# Fitting a helical minibinder to a DUF47 family protein

The site on this DUF47 family protein from *Thermofilum* mixes oily and charged chemistry. Valine, leucine and methionine lie along its helices, with arginine, lysine and glutamate close beside them. A binder has to cover the nonpolar surface while leaving those charges either a partner or access to water.

Target sequence: MAASTLLEKLEQVIPGFHGYRQRALLREDDALVRGRVASMLDSAKGRVERMIVVMRKKNIGAALRLDDLRLELIKASQMLKHAKRDGPFEKGEVDERVLEELLKCDYDLVHLALRVVERVVNLSMSLEDREFMDKLNETINIVYELENCIKKREEIISVSKAV

The starting minibinder has 78 residues: GLTPALRRQRRRWRRLDRLLAQFDRAAERFDQAIERLQDVDPDDEEELEEAEEEVERQERPVRRLARQIKRAIAEILR

A model of the two together, with the target as the first chain:
């Protein structure tokens, strides 16, 4: 997908996002992306926490697996919130190719976060146990993918090449 | 200036946010109905039936909103 198309898609998801086009504002753009994704994960976590309270009396195995999902959502959200920024990126000393990679990664990250939200919202407590567990395990796997995307994002930013 | 395509995408995201807020409220009522059902004395058949009916009633908007959210996300990702 072309960088200009990715930028258009992201600008409407993240209010105030400049698409890394202003080097003086790279830190602000990065924080906006991380904040938007973390907010979606925190919302999904809140729903999962409420489900656990109810599910504990119905199906303890499902409740324990929901707690695994809750912990993964917390982990992913904390990785975003506590990202360290003390290198060339904050100074605007990054190669244009790095900024294009970051933009692609940001799109993937938002896409995965939306998939997590969709799956959690559609994880119905009225489903048969087998189907519920299958969908719950699939959701956890999507969070693992999202964690890997966050790690890739951090590598892109921390290994930034000066222009 | 926003292009027509960018205005459509902005509206899709605003709709998603509204649906999620509606879902959270409906889901809270549904969860509360389930908790009440779980606390009913199983020998009180009238109270049990009333609690079961309330769970069914509160489930309907949750399922409807979940489907709407699924479609809203699919539109954003197109």

Every complex described here is a predicted structure, and every effect on binding is judged by computation, with no measurement behind it.

The binder lays two helices on the site. On helix 1, its W13 sits among target V13, R36, V110 and L114, and its L20 and F23 cover target V117 and V121. Binder D17, D31 and D39 form salt bridges with target R36, R47 and K57, respectively. Helix 2 follows the target helix that carries H111, L114, E118 and V121.

Each variant is compared with the parent, meaning the best design so far, and its edits are carried forward only if it improves on that parent. Edits always refer to the binder.

## Helix 1 and the middle of the site

The first variant combines W13M and A66F. From what the model says, the pair likely diminishes binding by a large margin. Of the tryptophan's partners, methionine keeps only target V13. On helix 2, phenylalanine lies against target V121 and N122, but the backbone hydrogen bond between position 66 and that asparagine is gone. Removing a broad ring from one spot and forcing one into another could each be costly.

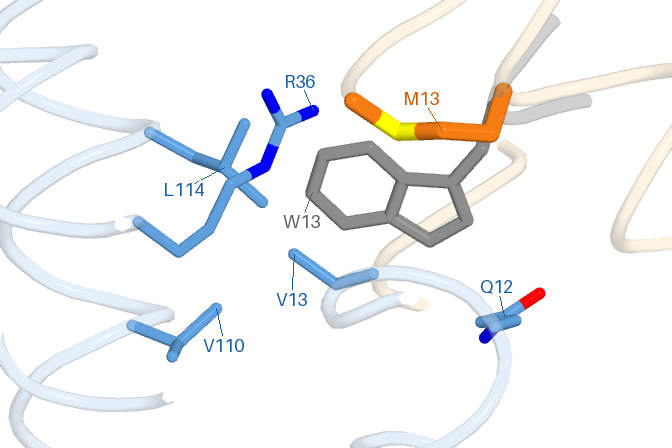
W13M beside target V13, R36, V110 and L114, with the old side chain in gray, the new one in orange and target residues in blue. Here and below, any dashes link polar atoms that lie close in one sampled model; a bond that most other predictions lack is treated as absent in the text.

Here's what E35L does to this binder: it raises predicted affinity. The glutamate, late in helix 1, only grazes target V53 and V54, whereas leucine settles against V54. A nonpolar side chain probably suits this spot because it can cover valine without the cost of stripping water from a charge. This variant becomes the parent.

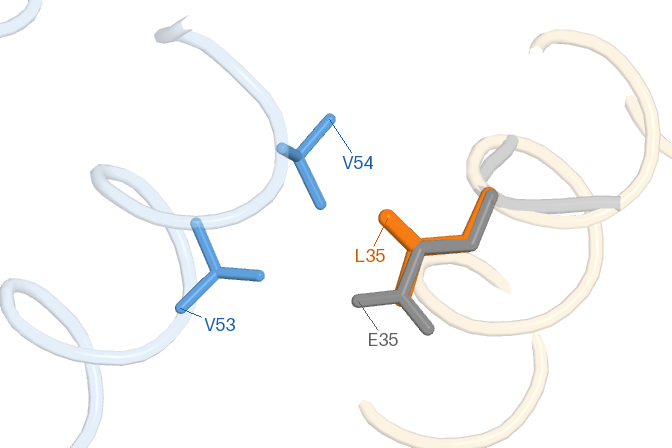
E35L next to target V53 and V54.

R10Q is predicted to leave binding to the target about unchanged. In the parent, this arginine near the start of helix 1 has no stable partner, and glutamine only brushes target Q12. Neither side chain appears to contribute much, and the parent keeps R10.

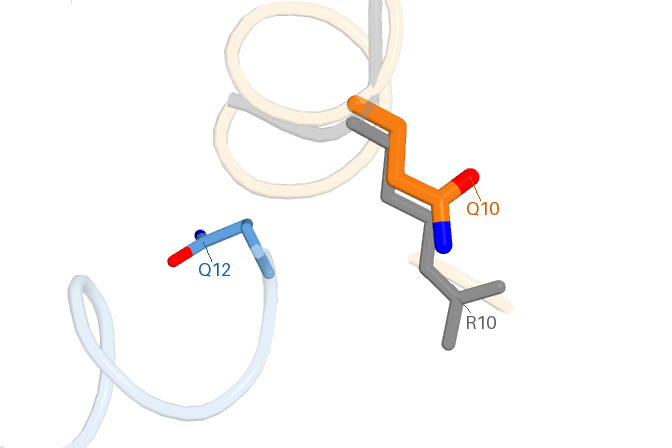
R10Q next to target Q12.

The F23Y and A66K variant of the binder loses a great deal of modelled affinity. Tyrosine stays on target V121 and hydrogen bonds to target R47, which the phenylalanine simply rests against. Lysine replaces the backbone hydrogen bond to target N122 with bonds to target S124 and the backbone of V121. Both edits bring polar groups close to that valine, so the new bonds may not repay the cost of shedding water. Crowding at position 66 is also possible, and neither edit is kept.

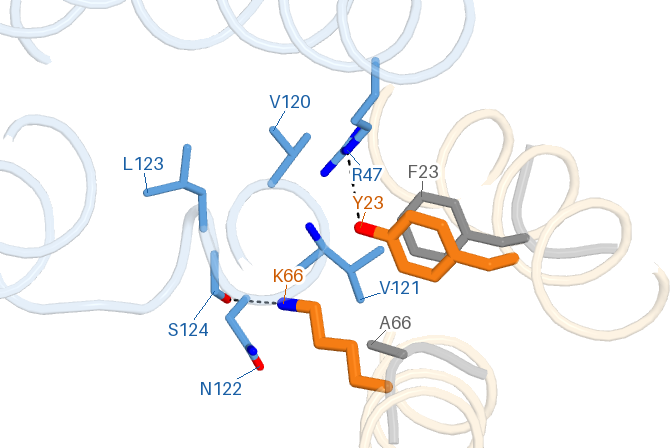
A66K and F23Y with target R47, V121, N122 and S124.

There is reason to expect that D24N with D39L makes binding to the target neither stronger nor weaker. Asparagine turns a salt bridge with target R50 into a hydrogen bond, while leucine gives up the bridge to target K57 and finds no lasting contact. Exposed ion pairs often yield little net energy because water competes for both charges, which may explain the tolerance. The parent stands.

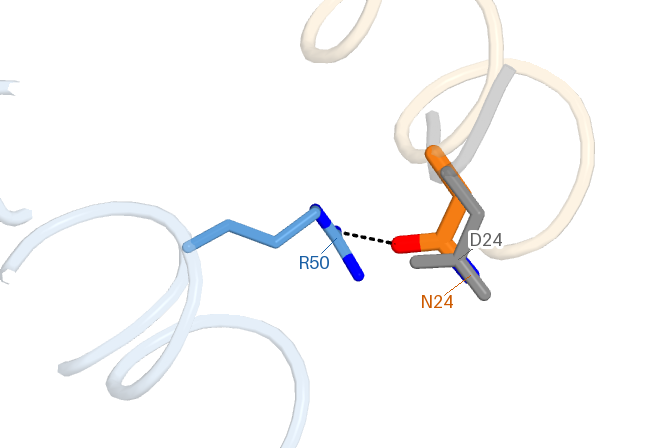
D24N beside target R50.

Next come D17A and D31W. From what the model says, together they likely have little effect on binding. Alanine drops the salt bridge to target R36. Tryptophan drops the one to target R47 but spreads across target R47, R50, M51 and V54, while binder D24 and E28 gain bridges to target R47 and R50, respectively. A gain at one position could be hiding a loss at the other, or both edits could be neutral. Neither is carried forward.

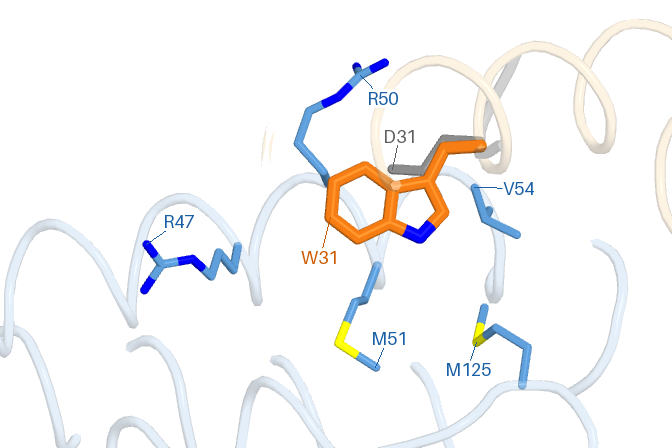
D31W among target R47, R50, M51, V54 and M125.

Here's what L35A does to this binder: it lowers computed affinity. Alanine is too short to hold the leucine's contact with target V54, and binder F30 also comes away from target M125. This suggests that leucine earns its place through nonpolar reach, beyond merely removing the original charge. L35 stays.

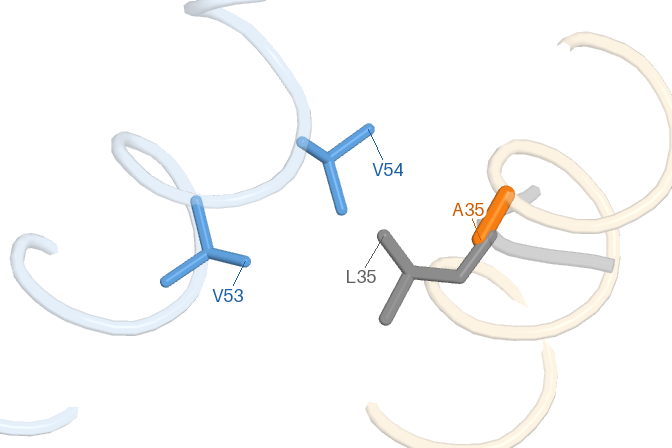
L35A next to target V53 and V54.

## Helix 2 and the ends of the interface

I73W is predicted to weaken binding to the target sharply. The old and new side chains both lie against target L114 and E118, and the only contact lost is between binder W13 and target M40. That contact also disappears harmlessly with R10Q, so the contacts do not explain the drop. The rigid ring may simply be too large for the space, and the parent keeps I73.

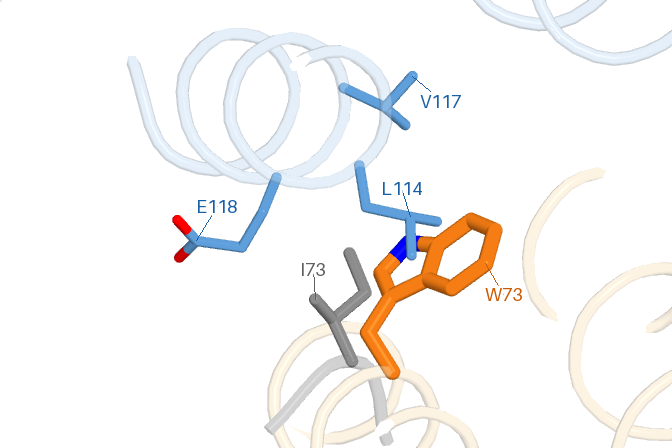
I73W with target L114, V117 and E118.

The A5R variant of the binder roughly keeps its predicted affinity. Alanine at the start of helix 1 has no regular partner. Arginine reaches target E8, but touches it without forming a salt bridge. Such a contact at the rim seems to be worth little, and the edit is left behind.

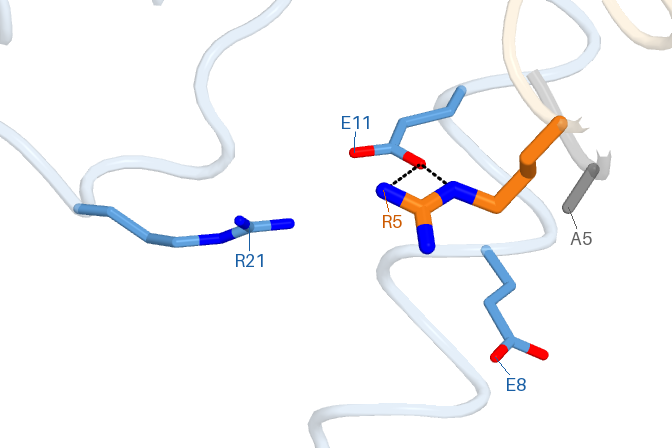
A5R near target E8, E11 and R21, with the old binder laid onto the new pose.

There is reason to expect that W13L with K70R leaves binding about as strong as before. Leucine gives up the tryptophan's contacts with target V13, R36, M40 and L114 and rests on target P15. On helix 2, where lysine only leans against target E118, arginine adds a salt bridge to it and a hydrogen bond to target N122. These bonds might offset the smaller footprint at position 13, though neither edit is tested alone. The parent is unchanged.

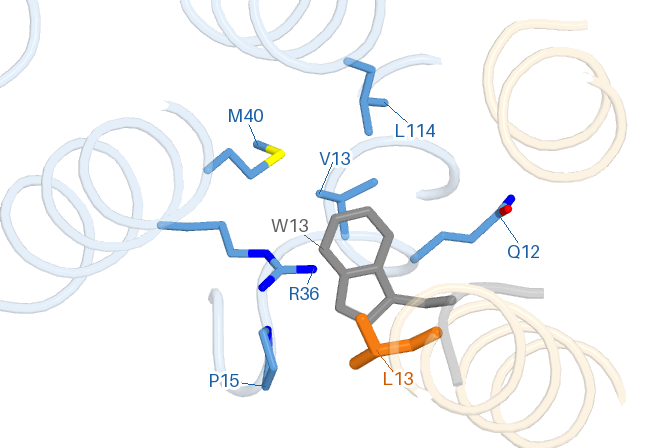
W13L among target V13, P15, R36, M40 and L114.

Q38L and L77I alter the far end of each helix. From what the model says, the pair likely enhances binding. Position 38 trades a hydrogen bond to the backbone of target V54 for contact with target K58, while staying on target K57. Lysine has a long hydrocarbon stem beneath its charge, which can make a good surface for leucine. Isoleucine at 77 keeps the same partners, target H111 and L114. Both edits join E35L in the new parent.

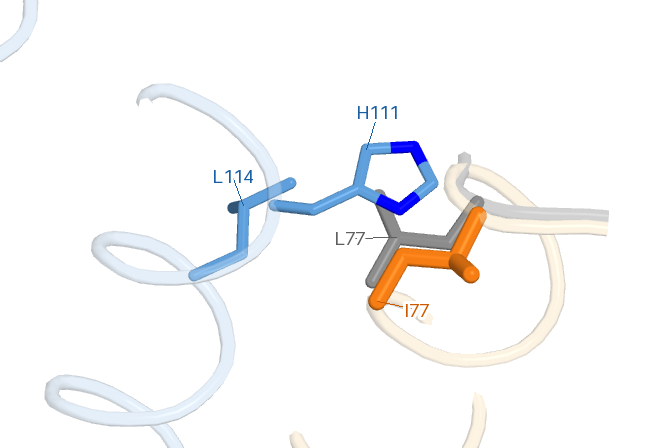
L77I against target H111 and L114.

Here's what V62A does to this binder: it keeps modelled affinity about unchanged. Neither valine nor alanine at this helix 2 position makes a consistent contact with the target, so trimming the side chain apparently costs nothing. The parent retains valine.

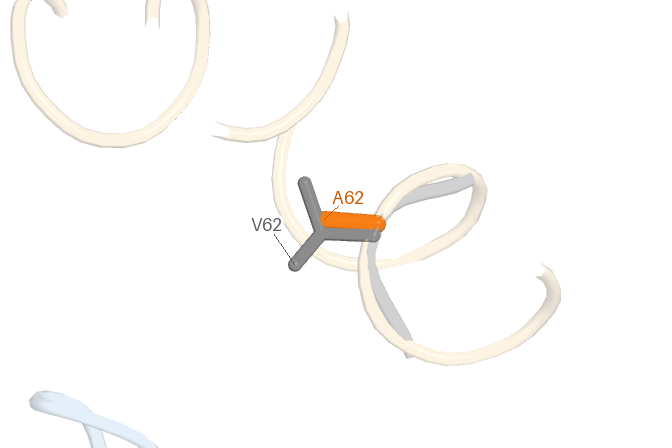
V62A, with no target residue close enough to be drawn.

Q9I with L38W is predicted to weaken binding to the target greatly. Isoleucine keeps the glutamine's contact with target Q12 and adds target E11, and tryptophan adds target V54 to K57 and K58. Elsewhere, however, binder W13 loses target V110 and binder I34 loses target M125. Extra contact at the ends may disturb the seating of the helix between them, with either edit possibly responsible. Both are dropped.

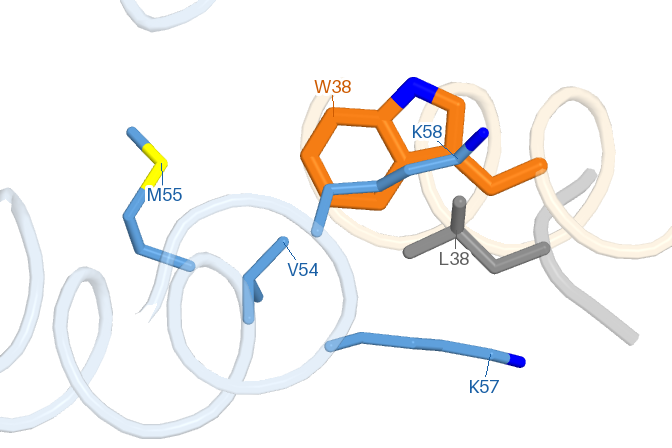
L38W with target V54, M55, K57 and K58.

The W13L and I77P variant of the binder loses affinity in the prediction. Leucine again leaves the tryptophan's partners for target P15, this time without an arginine at 70. Proline lets go of target H111 and L114, and since it cannot donate a backbone hydrogen bond, it may fray the end of helix 2. Binder L20 also parts from target V117. The combined loss of nonpolar cover is a plausible cause, and the parent stands.

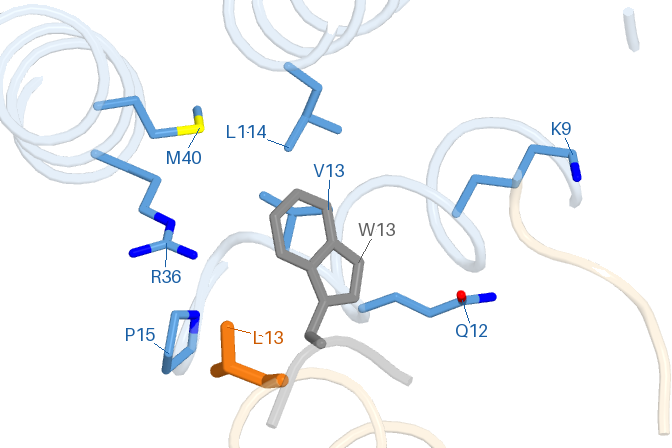
W13L with target Q12, V13, P15, R36, M40 and L114.

There is reason to expect that R63Y with I77L makes binding neither stronger nor weaker. Position 63 has no settled target contact with either side chain, and leucine at 77 covers target H111 and L114 as isoleucine does. The two isomers look interchangeable, which hints that Q38L supplies the earlier gain, although R63Y makes the comparison imperfect. Neither edit is retained.

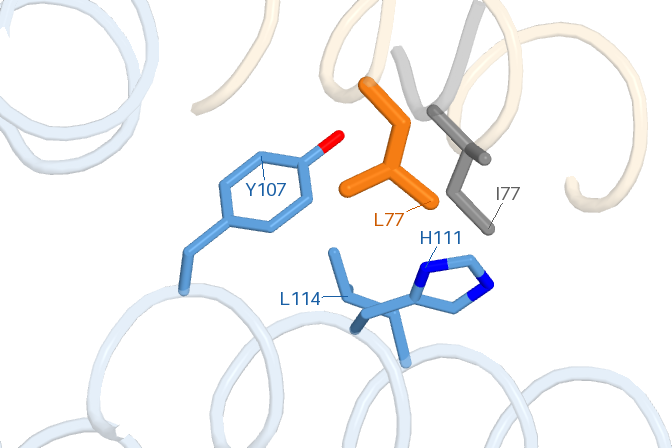
I77L beside target Y107, H111 and L114.

## Along the target's arginines

W13Q and A27W remove a tryptophan from one part of helix 1 and add one to another. From what the model says, they likely diminish binding severely. Glutamine touches only target P15, leaving the old tryptophan site behind. The new ring lies on target R50 and M51, while binder D31 loses its bridge to target R47 and binder L20 loses target V117. The damage could come from uncovering nonpolar surface, from bulk at 27 shifting the helix, or from both. The parent stays.

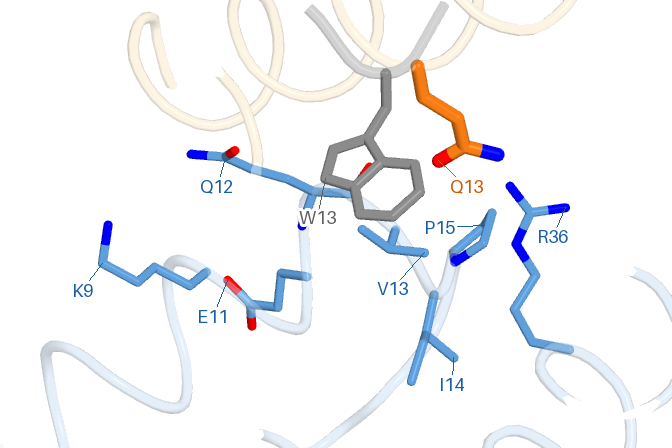
W13Q near target Q12, V13, I14, P15 and R36.

Here's what D31F with V62A does to this binder: it raises predicted affinity. The aspartate pairs with target R47 and touches target V54, whereas phenylalanine nestles among target R50, M51, V54, S124 and L127. Binder D24 takes over the salt bridge, so the arginine still has a partner. Binder A62 and F23 now both meet target M125.

Because V62A alone is neutral on the same parent, D31F probably drives the gain by covering a largely nonpolar patch, though the smaller residue at 62 may help it settle. Both edits enter the parent.

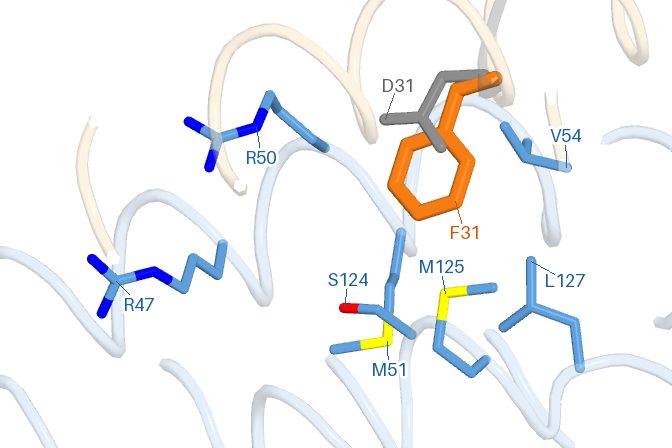
D31F among target R47, R50, M51, V54, S124, M125 and L127.

D17R with L20N is predicted to weaken binding to the target drastically. In the parent, binder D17 pairs with target R36 and binder L20 covers target V117. The variant cannot be placed reliably on the target, so its contacts are unknown. Chemistry suggests two problems: arginine would face a like charge, and asparagine would press a polar amide against valine. Neither edit is kept.

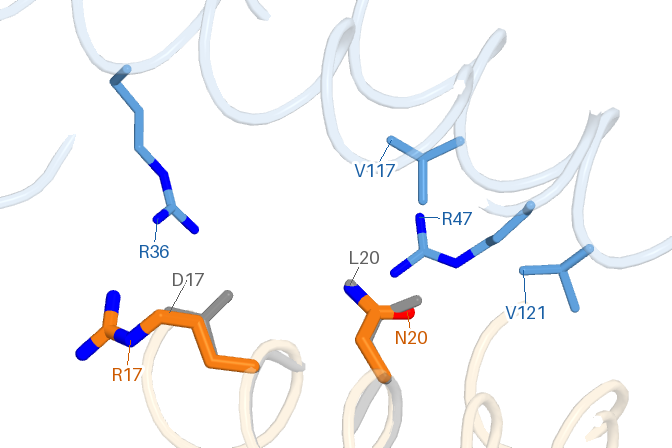
L20N and D17R near target R36, R47, V117 and V121, with the variant laid onto the parent's pose.

## The whole interface

The best design overall carries D31F, E35L, Q38L, V62A and L77I. It is predicted to bind far better than the start, and its interface is modelled with confidence.

Its sequence is: GLTPALRRQRRRWRRLDRLLAQFDRAAERFFQAILRLLDVDPDDEEELEEAEEEVERQERPARRLARQIKRAIAEIIR

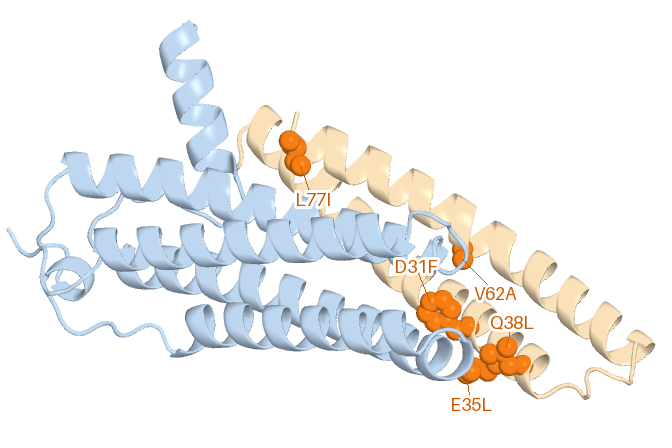
The final complex, with the target in pale blue, the binder in pale orange and the side chains that differ from the start as orange spheres.

The predictions favor nonpolar side chains along the later turns of helix 1: phenylalanine at 31 over target M51, V54 and L127, leucine at 35 on target V54, and leucine at 38 along target K57 and K58. The evidence is cleanest at 35, where single edits put leucine ahead of both glutamate and alanine.

The rest of the nonpolar contact runs through binder W13, L20, F23, I69, I73 and I77, which cover target L114, V117, V121 and their neighbors. Tryptophan is the safest choice at 13, although leucine is tolerated alongside K70R, and either leucine or isoleucine serves at 77. The best design also keeps binder D17 and D24 facing the target's arginines, though individual salt bridges appear negotiable.

The predictions disfavor tryptophan at 73. With less certainty, because the edits come in pairs, they also warn against bulky residues at 27 and 66, tryptophan at 38, polar groups at 20 and 23, a positive charge at 17 and proline at 77. In these models, the target prefers nonpolar side chains sized to each patch, with its charges left paired or open to water.